Side-chain substitutions in an antibody Fv against BOLA2

The target was the plant protein BOLA2, with the sequence: MVTKEQVEASLTSKLKPIHLEVIDISGGCGSSFEVEVVSEQFEGKRLLERHRMVNAALEEEMKEIHALSIKKAQTPQQWKPPSQDSATLTKDA

The starting Fv, with VH and VL each numbered sequentially, was: VH: QVQLVQSGAEVKKPGSSVKVSCKASGYTFGNNFVSWVRQAPGQGLEWMGRIFPNFGLTNYAQKFQGRVTITADKSTSTAYMELSSLRSEDTAVYYCARILFYISPNNNDDYWGQGTTVTVSS VL: QSVLTQPPSASGTPGQRVTISCSGSSSKIALLDINWYQQLPGTAPKLLIYDNDERLRGVPDRFSGSKSGTSASLAISGLQSEDEADYYCAAWGVSSKEFVFGGGIKLTVL

In silico complex, binder last:
């Protein structure tokens, strides 16, 4: 079973993100994950290559999980985080 | 070259607050985390938290959550750490640091301020 | 409680190889990228090793890092008197989103 912590650790180790969000979208079963990754390593990379970098970082986890949804793969310069004043509760606005 | 220069020593009473400053130079302040680490006399290192100045993005160690506030002023390239409800156990040297979280052309070493001694006594 | 545990002290003699350990609770250390810091008395810590085994530029070859599934180690070969210092392992906690130092180990060169 792949845990959220394993996914976080692999993405952190390989991509060194300044922002990382990992959500188990399988209701805790560890079979499907949604990720947001903000990393300087994406600089100069097109979106397809960034997705390949994320998949490569999770090579071992991908042997056991059903699905990976990459919601964001951005550089720090591209990323517009939620307002600190608004808290993270308004992420759909 | 990278330099982190901290504000001077402070003597505080229990129950008060302290705010330590850390002025950065020699690098792009907004695009690098600034961390705060403390060390009580004869004790080990304790990471307190960090800030990414361009976004005000913070992470705090759970031990200090609710008592520590880390801020940054990009116009002066200065980070701040404020610790409230001080106790004698908060007597320590407080460091600001660029802890190496990743390697890049502008982030290839760690850098530490000279330390600020905060003494909490009645 | 610290995620990273170190013995409080170690010792060696000049020329000896010493190994300084760092362990995690249960198997969690396998998920962490370990840094090693040296702190000389009265000074700020200095990074030696990052990402388990990568030596920072300017750090002598006699310092090396390694990690097995249950522990991380800093090895110092050809021990010298100036190696007498406190040594910390440290890592970014993936679930806690905080940086954690081990308790530190005082190395005495006899």
């Amino acid at each position: 079973m792949v845990t959220k912590e394993q996914v976080e650790a692999s993405l952190t180790s390989k991509l060194k993100p300044i922002h990382l969000e990992v959500i188990d979208i399988s209701g805790g079963c560890g079979s499907s994950f949604e990720v947001e990754v903000v990393s300087e390593q994406f600089e100069g990379k097109r979106l397809l290559e960034r997705h390949r970098m994320v998949n490569a970082a999770l090579e071992e986890e991908m042997k056991e999980i059903h699905a990976l949804s990459i919601k964001k793969a951005q550089t720090p310069q591209q990323w517009k985080p939620p307002s600190q004043d608004s808290a993270t509760l308004t992420k759909d606005a | 070259q990278v330099q982190l220069v901290q504000s001077g020593a402070e003597v505080k009473k229990p129950g008060s607050s302290v705010k330590v400053s850390c002025k950065a130079s020699g690098y792009t302040f907004g695009n690098n985390f600034v961390s705060w680490v403390r060390q009580a006399p004869g004790q080990g290192l304790e990471w307190m938290g960090r800030i990414f100045p361009n976004f005000g993005l913070t992470n705090y160690a759970q031990k200090f959550q609710g008592r520590v506030t880390i801020t940054a002023d990009k116009s002066t390239s200065t980070a701040y750490m404020e610790l409230s409800s001080l106790r004698s156990e908060d007597t320590a040297v407080y460091y600001c640091a660029r802890i190496l979280f990743y390697i890049s052309p502008n982030n290839n070493d760690d850098y530490w301020g000279q330390g600020t001694t905060v003494t909490v006594s009645s | 409680q610290s995620v990273l545990t170190q013995p409080p002290s170690a010792s060696g003699t000049p020329g000896q190889r010493v190994t300084i350990s760092c362990s995690g609770s249960s198997s969690k250390i396998a998920l962490l990228d370990i840094n090693w810091y040296q702190q000389l008395p009265g000074t700020a810590p200095k990074l030696l090793i990052y990402d388990n085994d990568e030596r920072l530029r300017g750090v002598p070859d006699r310092f090396s890092g390694s990690k097995s599934g249950t522990s991380a180690s800093l090895a110092i070969s050809g021990l010298q008197s100036e190696d007498e210092a406190d040594y910390y392992c440290a890592a970014w906690g993936v679930s806690s989103k905080e940086f954690v130092f081990g308790g530190g180990i005082k190395l005495t060169v006899l």

All structures and outcomes described here were predicted by computation, and none was verified by experiment.

The first variant carried VH I103T and, according to the prediction, bound about as well as the starting design. Neither isoleucine nor threonine at this CDR-H3 position kept a steady contact with the target, which probably explains why a smaller, more polar side chain mattered so little. The starting design remained the current lead.

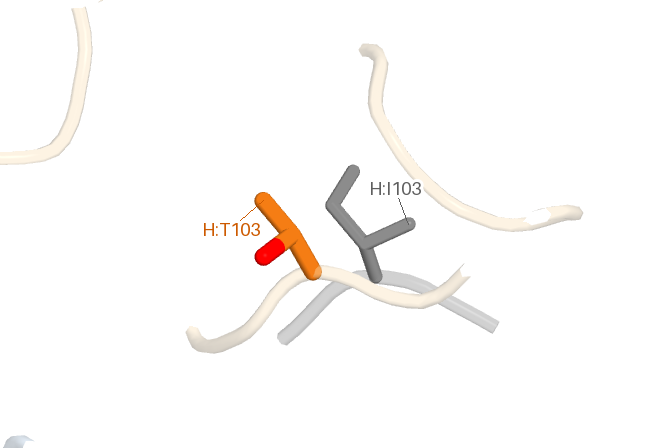
VH I103T, with the old side chain gray and the new one orange; target residues, blue in close-ups, are too distant to appear here. In every panel, a dashed line is a polar contact in that particular model; the discussion ignores those that don't recur across predictions.

The predicted consequence of VH R50V + VL S95Y was greatly weakened binding. VH Arg50 in CDR-H2 had only grazed target Ile18, as VL Ser95 in CDR-L3 had target Glu5 and Glu8. The variant could not be placed reliably on the target, so its contacts offered no explanation. Either the loss of the arginine or the bulk of the tyrosine could have been responsible, and both substitutions were dropped.

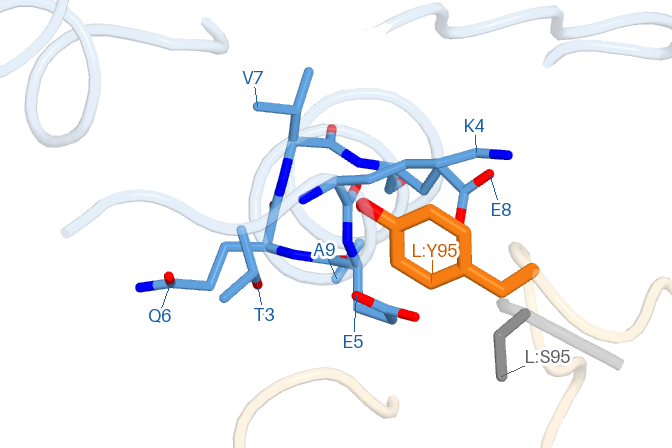
VL S95Y, with the variant superimposed on the earlier design's pose beside target residues Thr3 through Ala9.

Consider next VH F55P + VL L56P, which improved binding in the model. VH Pro55 in CDR-H2 lay against target Trp79 and Pro81, as the phenylalanine had, while VL position 56 in CDR-L2 had no stable contact before or after. The Fv shifted, so that VH Asn31 hydrogen-bonded to target Gln77, VH Phe52 reached target Pro76 and VH Leu57 met target Ile18, although VL Val94 left target Ala9. Proline stacks well on aromatic rings and restrains a loop, which may have favored this fit, but neither substitution was tested alone. The pair became part of the current lead.

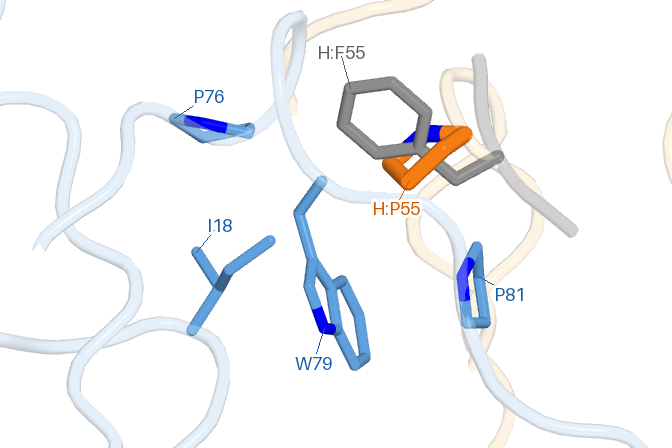
VH F55P, with the earlier binder superimposed on the variant's pose beside target Ile18, Pro76, Trp79 and Pro81.

VH L57Y was probably a neutral change, judging by the prediction. The CDR-H2 leucine had rested on target Ile18 and Trp79. In an adjusted pose, the larger tyrosine kept Trp79 but exchanged Ile18 for target His19 and Pro81. Gains and losses apparently balanced, and the leucine was retained.

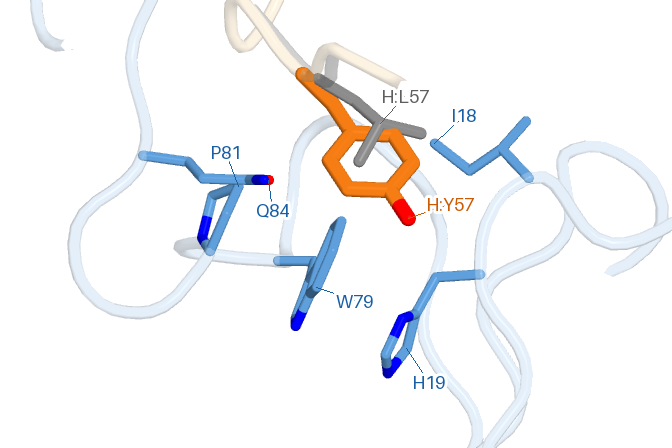
VH L57Y with target Ile18, His19, Trp79, Pro81 and Gln84.

VH N54S, compared with the current lead, was predicted to preserve affinity. Asparagine and serine alike only brushed target Pro76 and Gln77 from CDR-H2, so exchanging one small polar side chain for another seemed to put little at stake. The lead was unchanged.

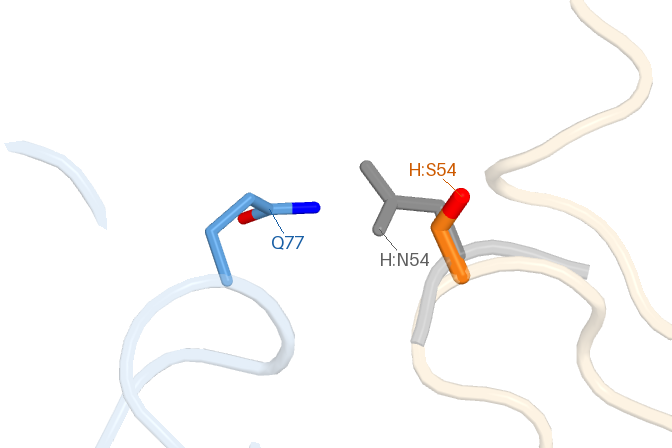
VH N54S beside target Gln77.

According to the prediction, the VL K97Y variant bound less well than the current lead. The CDR-L3 lysine had lightly touched target Leu20 and Glu21, whereas tyrosine packed against target His19 and hydrogen-bonded to the Leu20 backbone. The pose also moved, bringing VH Phe101 onto target Lys16 and Pro17 and VL Val94 onto target Ala9. In exchange, VH Pro55 lost target Trp79, VL Val94 lost target Thr12, and VL Ser95 lost a hydrogen bond to target Glu8. The losses apparently outweighed the gains, and lysine stayed.

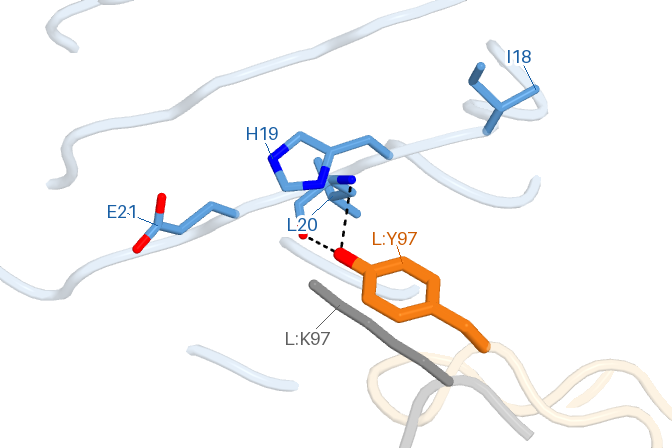
VL K97Y with target Ile18, His19, Leu20 and Glu21.

The computed consequence of VH G56I was much stronger binding. The CDR-H2 glycine had been just within reach of target Gln84, and after a shift in pose the isoleucine only skimmed target Pro81. Such slight contacts did not explain so large a gain. One possibility is that replacing flexible glycine with a β-branched residue steadied the loop between VH Pro55 and Leu57. This variant became the current lead.

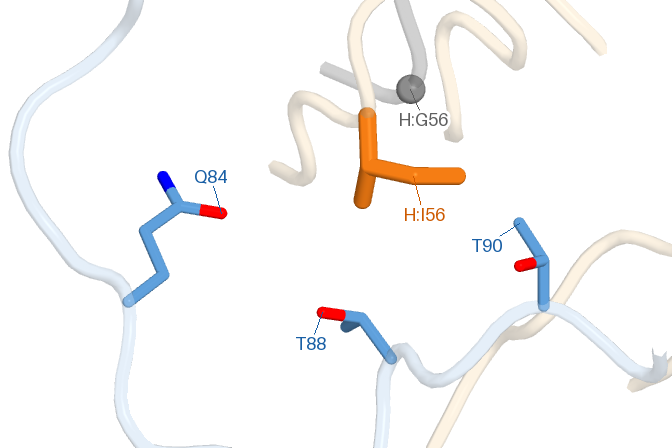
VH G56I with target Gln84, Thr88 and Thr90.

Next came VH F33Y, which badly hurt predicted binding. The CDR-H1 phenylalanine had packed against target Ile18. Tyrosine kept that packing and added a hydrogen bond to the Ile18 backbone, but the pose changed and VH Leu57 lost its own hold on Ile18. Accommodating a hydroxyl group in this hydrophobic cluster may have cost more than the new bond returned. Phenylalanine was kept.

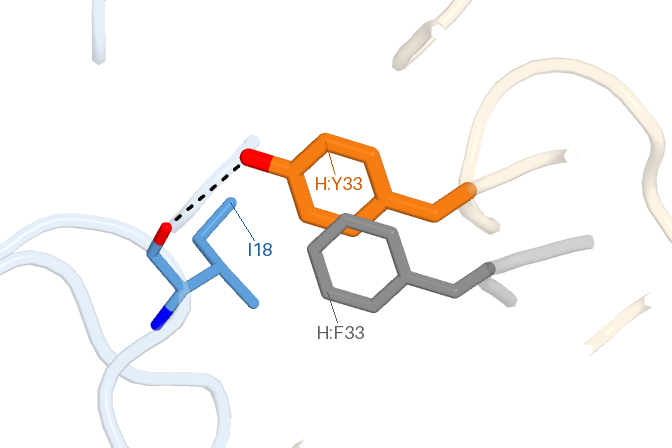
VH F33Y beside target Ile18.

VH N54S, tried again now that VH Ile56 was present, was computed to be a probably neutral change. Both side chains made only glancing contact with target Gln77, consistent with a position at the rim of the interface. The substitution was not carried forward.

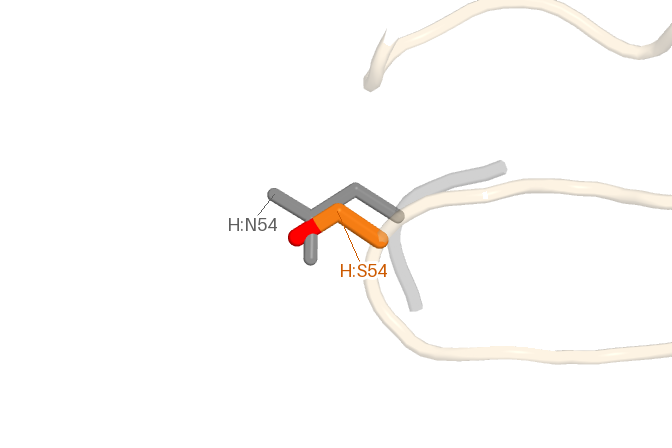
VH N54S, with no target residue near enough to be shown.

VH L57H + VL L31V, compared with the current lead, was predicted to reduce affinity sharply. VH Leu57 had spanned target Ile18 and Trp79, and VL Leu31 in CDR-L1 had lain against Glu5 and Ala9 on a target helix. No dependable model of the new complex emerged. Polar histidine may have suited the hydrophobic patch poorly, or valine may have been too short to reach the helix, but the effects could not be separated. Both were discarded.

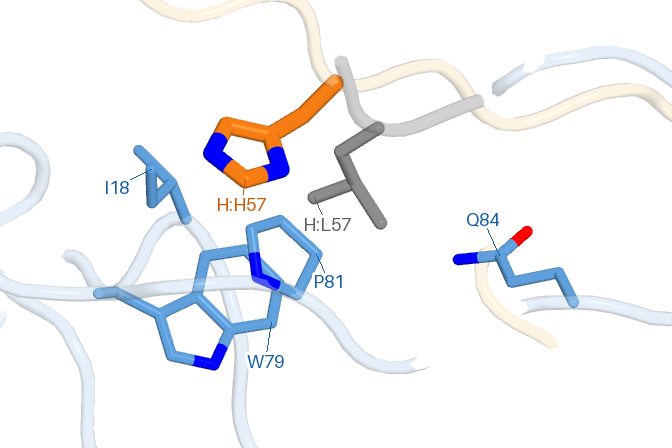
VH L57H with target Ile18, Trp79, Pro81 and Gln84.

According to the prediction, the VL L31I variant bound better than the current lead. Isoleucine covered target Glu5 and Ala9 just as leucine had, and the differences appeared nearby. VL Lys28 now packed against target Glu5 and formed a salt bridge with it, and VL Val94 regained target Ala9, while VL Ser95 gave up its hydrogen bond to target Glu8. Moving the side-chain branch closer to the backbone may have seated CDR-L1 better against the helix. This variant became the current lead.

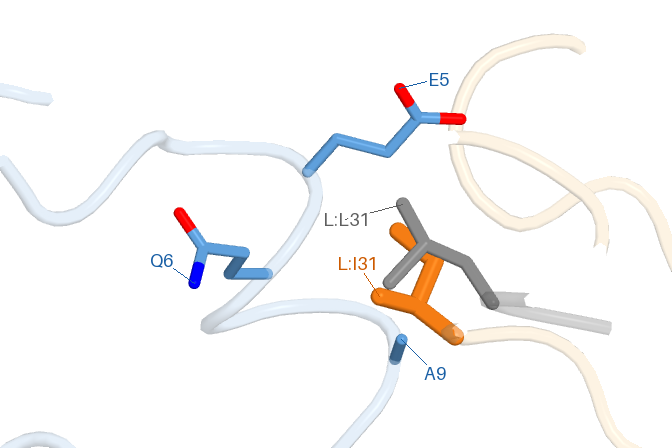
VL L31I with target Glu5, Gln6 and Ala9.

The modelled consequence of VH F52M was much weaker binding. The CDR-H2 phenylalanine had bridged target Ile18 and Pro76. Methionine reached only Ile18, and the hydrogen bond from VH Asn31 to target Gln77 also disappeared. A flexible hydrophobic chain was apparently no replacement for a broad, rigid ring, and the lead kept phenylalanine.

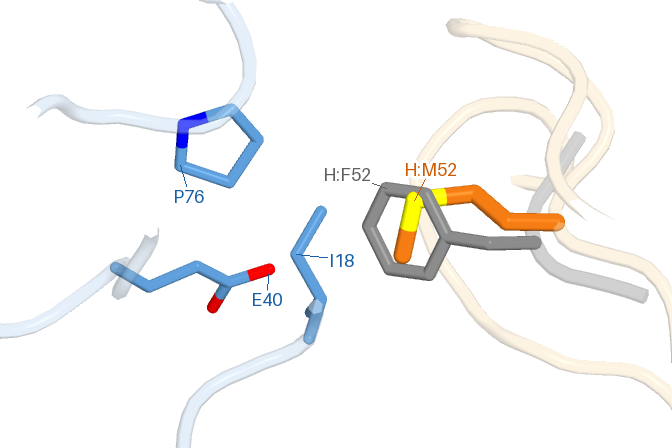
VH F52M with target Ile18, Glu40 and Pro76.

Consider now VH F101Y + VL I31L, which hurt binding in the model. VH Phe101 in CDR-H3 had rested on target Pro17 and Ile18, whereas tyrosine found no lasting contact. VL Leu31 kept target Glu5 and Ala9 and added Gln6, and VL Ser95 recovered its bond to target Glu8. However, VL Lys28 lost its packing and salt bridge with target Glu5, and VL Val94 left target Ala9. Undoing the earlier gain at VL position 31 was a plausible cause, although this pair alone could not establish it. Neither substitution was kept.

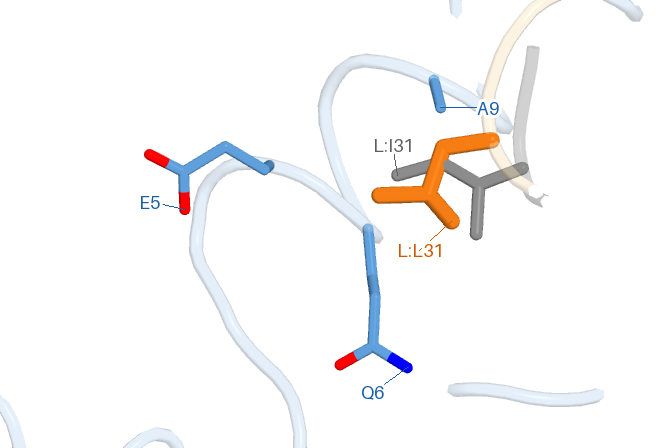
VL I31L with target Glu5, Gln6 and Ala9.

VL W92Y probably made a worse binder, as judged by the model. The CDR-L3 tryptophan had scarcely reached target Thr12, and tyrosine packed against it more fully. Yet VL Lys28 again lost its packing and salt bridge with target Glu5, suggesting that the larger ring helped to position the neighboring loop. Tryptophan was retained.

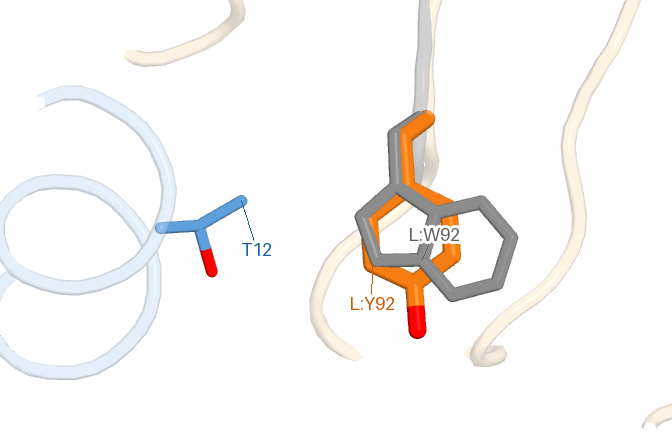
VL W92Y beside target Thr12.

VH F101Y alone, compared with the current lead, was predicted to leave affinity about the same. Packing against target Pro17 and Ile18 gave way to a faint contact with target Lys16, so that packing seemed dispensable. The result also pointed to VL I31L as the likelier cause of the loss when the two were combined. The lead did not change.

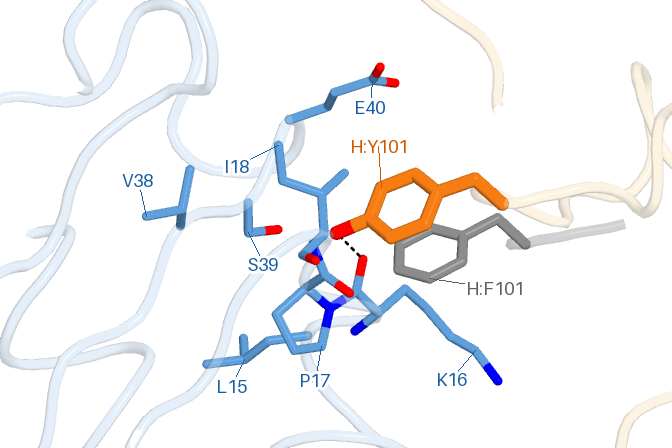
VH F101Y with target Leu15 through Ile18 and Val38 through Glu40.

According to the prediction, the VH P55D variant bound far more weakly than the current lead. The proline had nestled among target Pro76, Trp79 and Pro81, and with aspartate the Fv had no trustworthy placement. A carboxylate would be costly to bury against these largely nonpolar rings, and the loop would also lose the restraint of proline. The substitution was rejected.

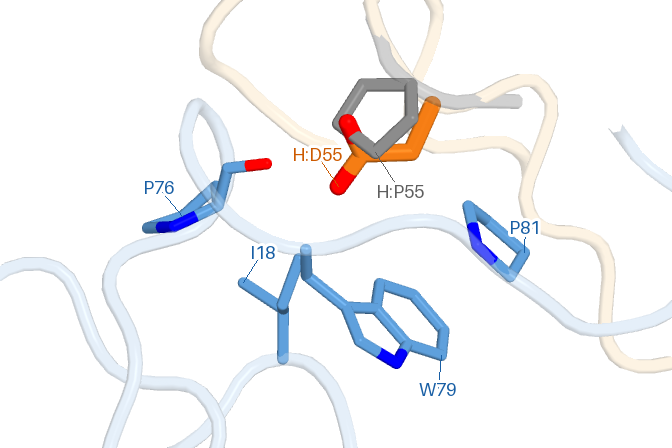
VH P55D, with the variant superimposed on the earlier design's pose beside target Ile18, Pro76, Trp79 and Pro81.

The predicted consequence of VH P55M + VH F101Y was a large loss of binding. Methionine kept the proline's contacts with target Pro76, Trp79 and Pro81 and added Ile18, but VH Asn31 lost its hydrogen bond to target Gln77. VH Tyr101 again left target Pro17 and Ile18 and only grazed Lys16. Because F101Y alone had been about neutral, P55M was the likelier cause, which suggested that loop shape mattered here as well as hydrophobic contact. Neither was adopted.

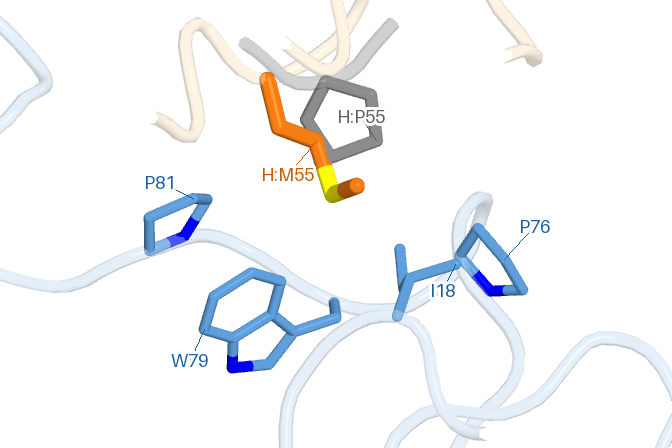
VH P55M with target Ile18, Pro76, Trp79 and Pro81.

The best design overall carried VH F55P + VH G56I + VL L31I + VL L56P and was predicted, with a confidently modelled interface, to bind far better than the starting Fv. Its sequence was: VH: QVQLVQSGAEVKKPGSSVKVSCKASGYTFGNNFVSWVRQAPGQGLEWMGRIFPNPILTNYAQKFQGRVTITADKSTSTAYMELSSLRSEDTAVYYCARILFYISPNNNDDYWGQGTTVTVSS VL: QSVLTQPPSASGTPGQRVTISCSGSSSKIAILDINWYQQLPGTAPKLLIYDNDERPRGVPDRFSGSKSGTSASLAISGLQSEDEADYYCAAWGVSSKEFVFGGGIKLTVL

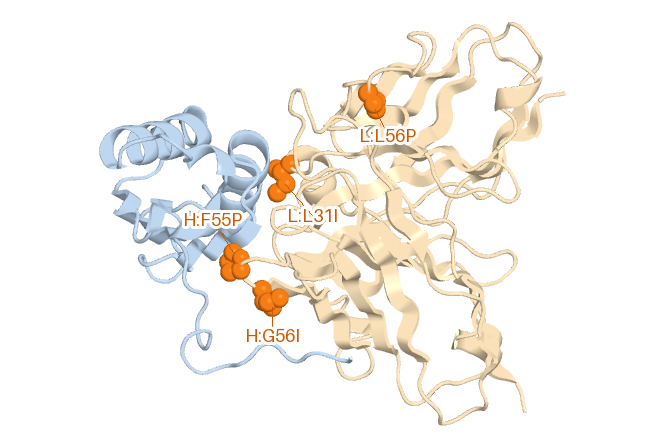
The final complex, with the target pale blue, the Fv pale orange and the side chains that differ from the start as orange spheres.

Taken together, the predictions favored a closely fitted nonpolar VH surface over target Ile18, Pro76, Trp79 and Pro81. It called for phenylalanine at VH positions 33 and 52, proline at 55, and leucine at 57, where tyrosine was tolerated in an earlier lead. Isoleucine was strongly preferred to glycine at VH position 56 despite making little contact. Along the target helix from Glu5 to Ser13, the favored design placed the branched aliphatic side chains of VL Ile31 and Val94, with VL Trp92 nearby.

Polar contacts completed the modelled interface. VL Asp33 and Asp51 formed salt bridges with target Lys16, against which VH Tyr102 packed, and VL Lys28 paired with target Glu5. Hydrogen bonds joined VH Asn31 to target Gln77, VL Asp33 to target Ser13, and VL Lys97 to the backbone of target Leu20.

The predictions tolerated VH N54S, F101Y and I103T. They disfavored a hydroxyl on VH Phe33, methionine at VH position 52, aspartate and probably methionine at VH position 55, and tyrosine at VL positions 92 and 97. In several of these variants a new local contact came at the expense of contacts elsewhere, so the predictions favored judging each side chain by its effect on the whole interface.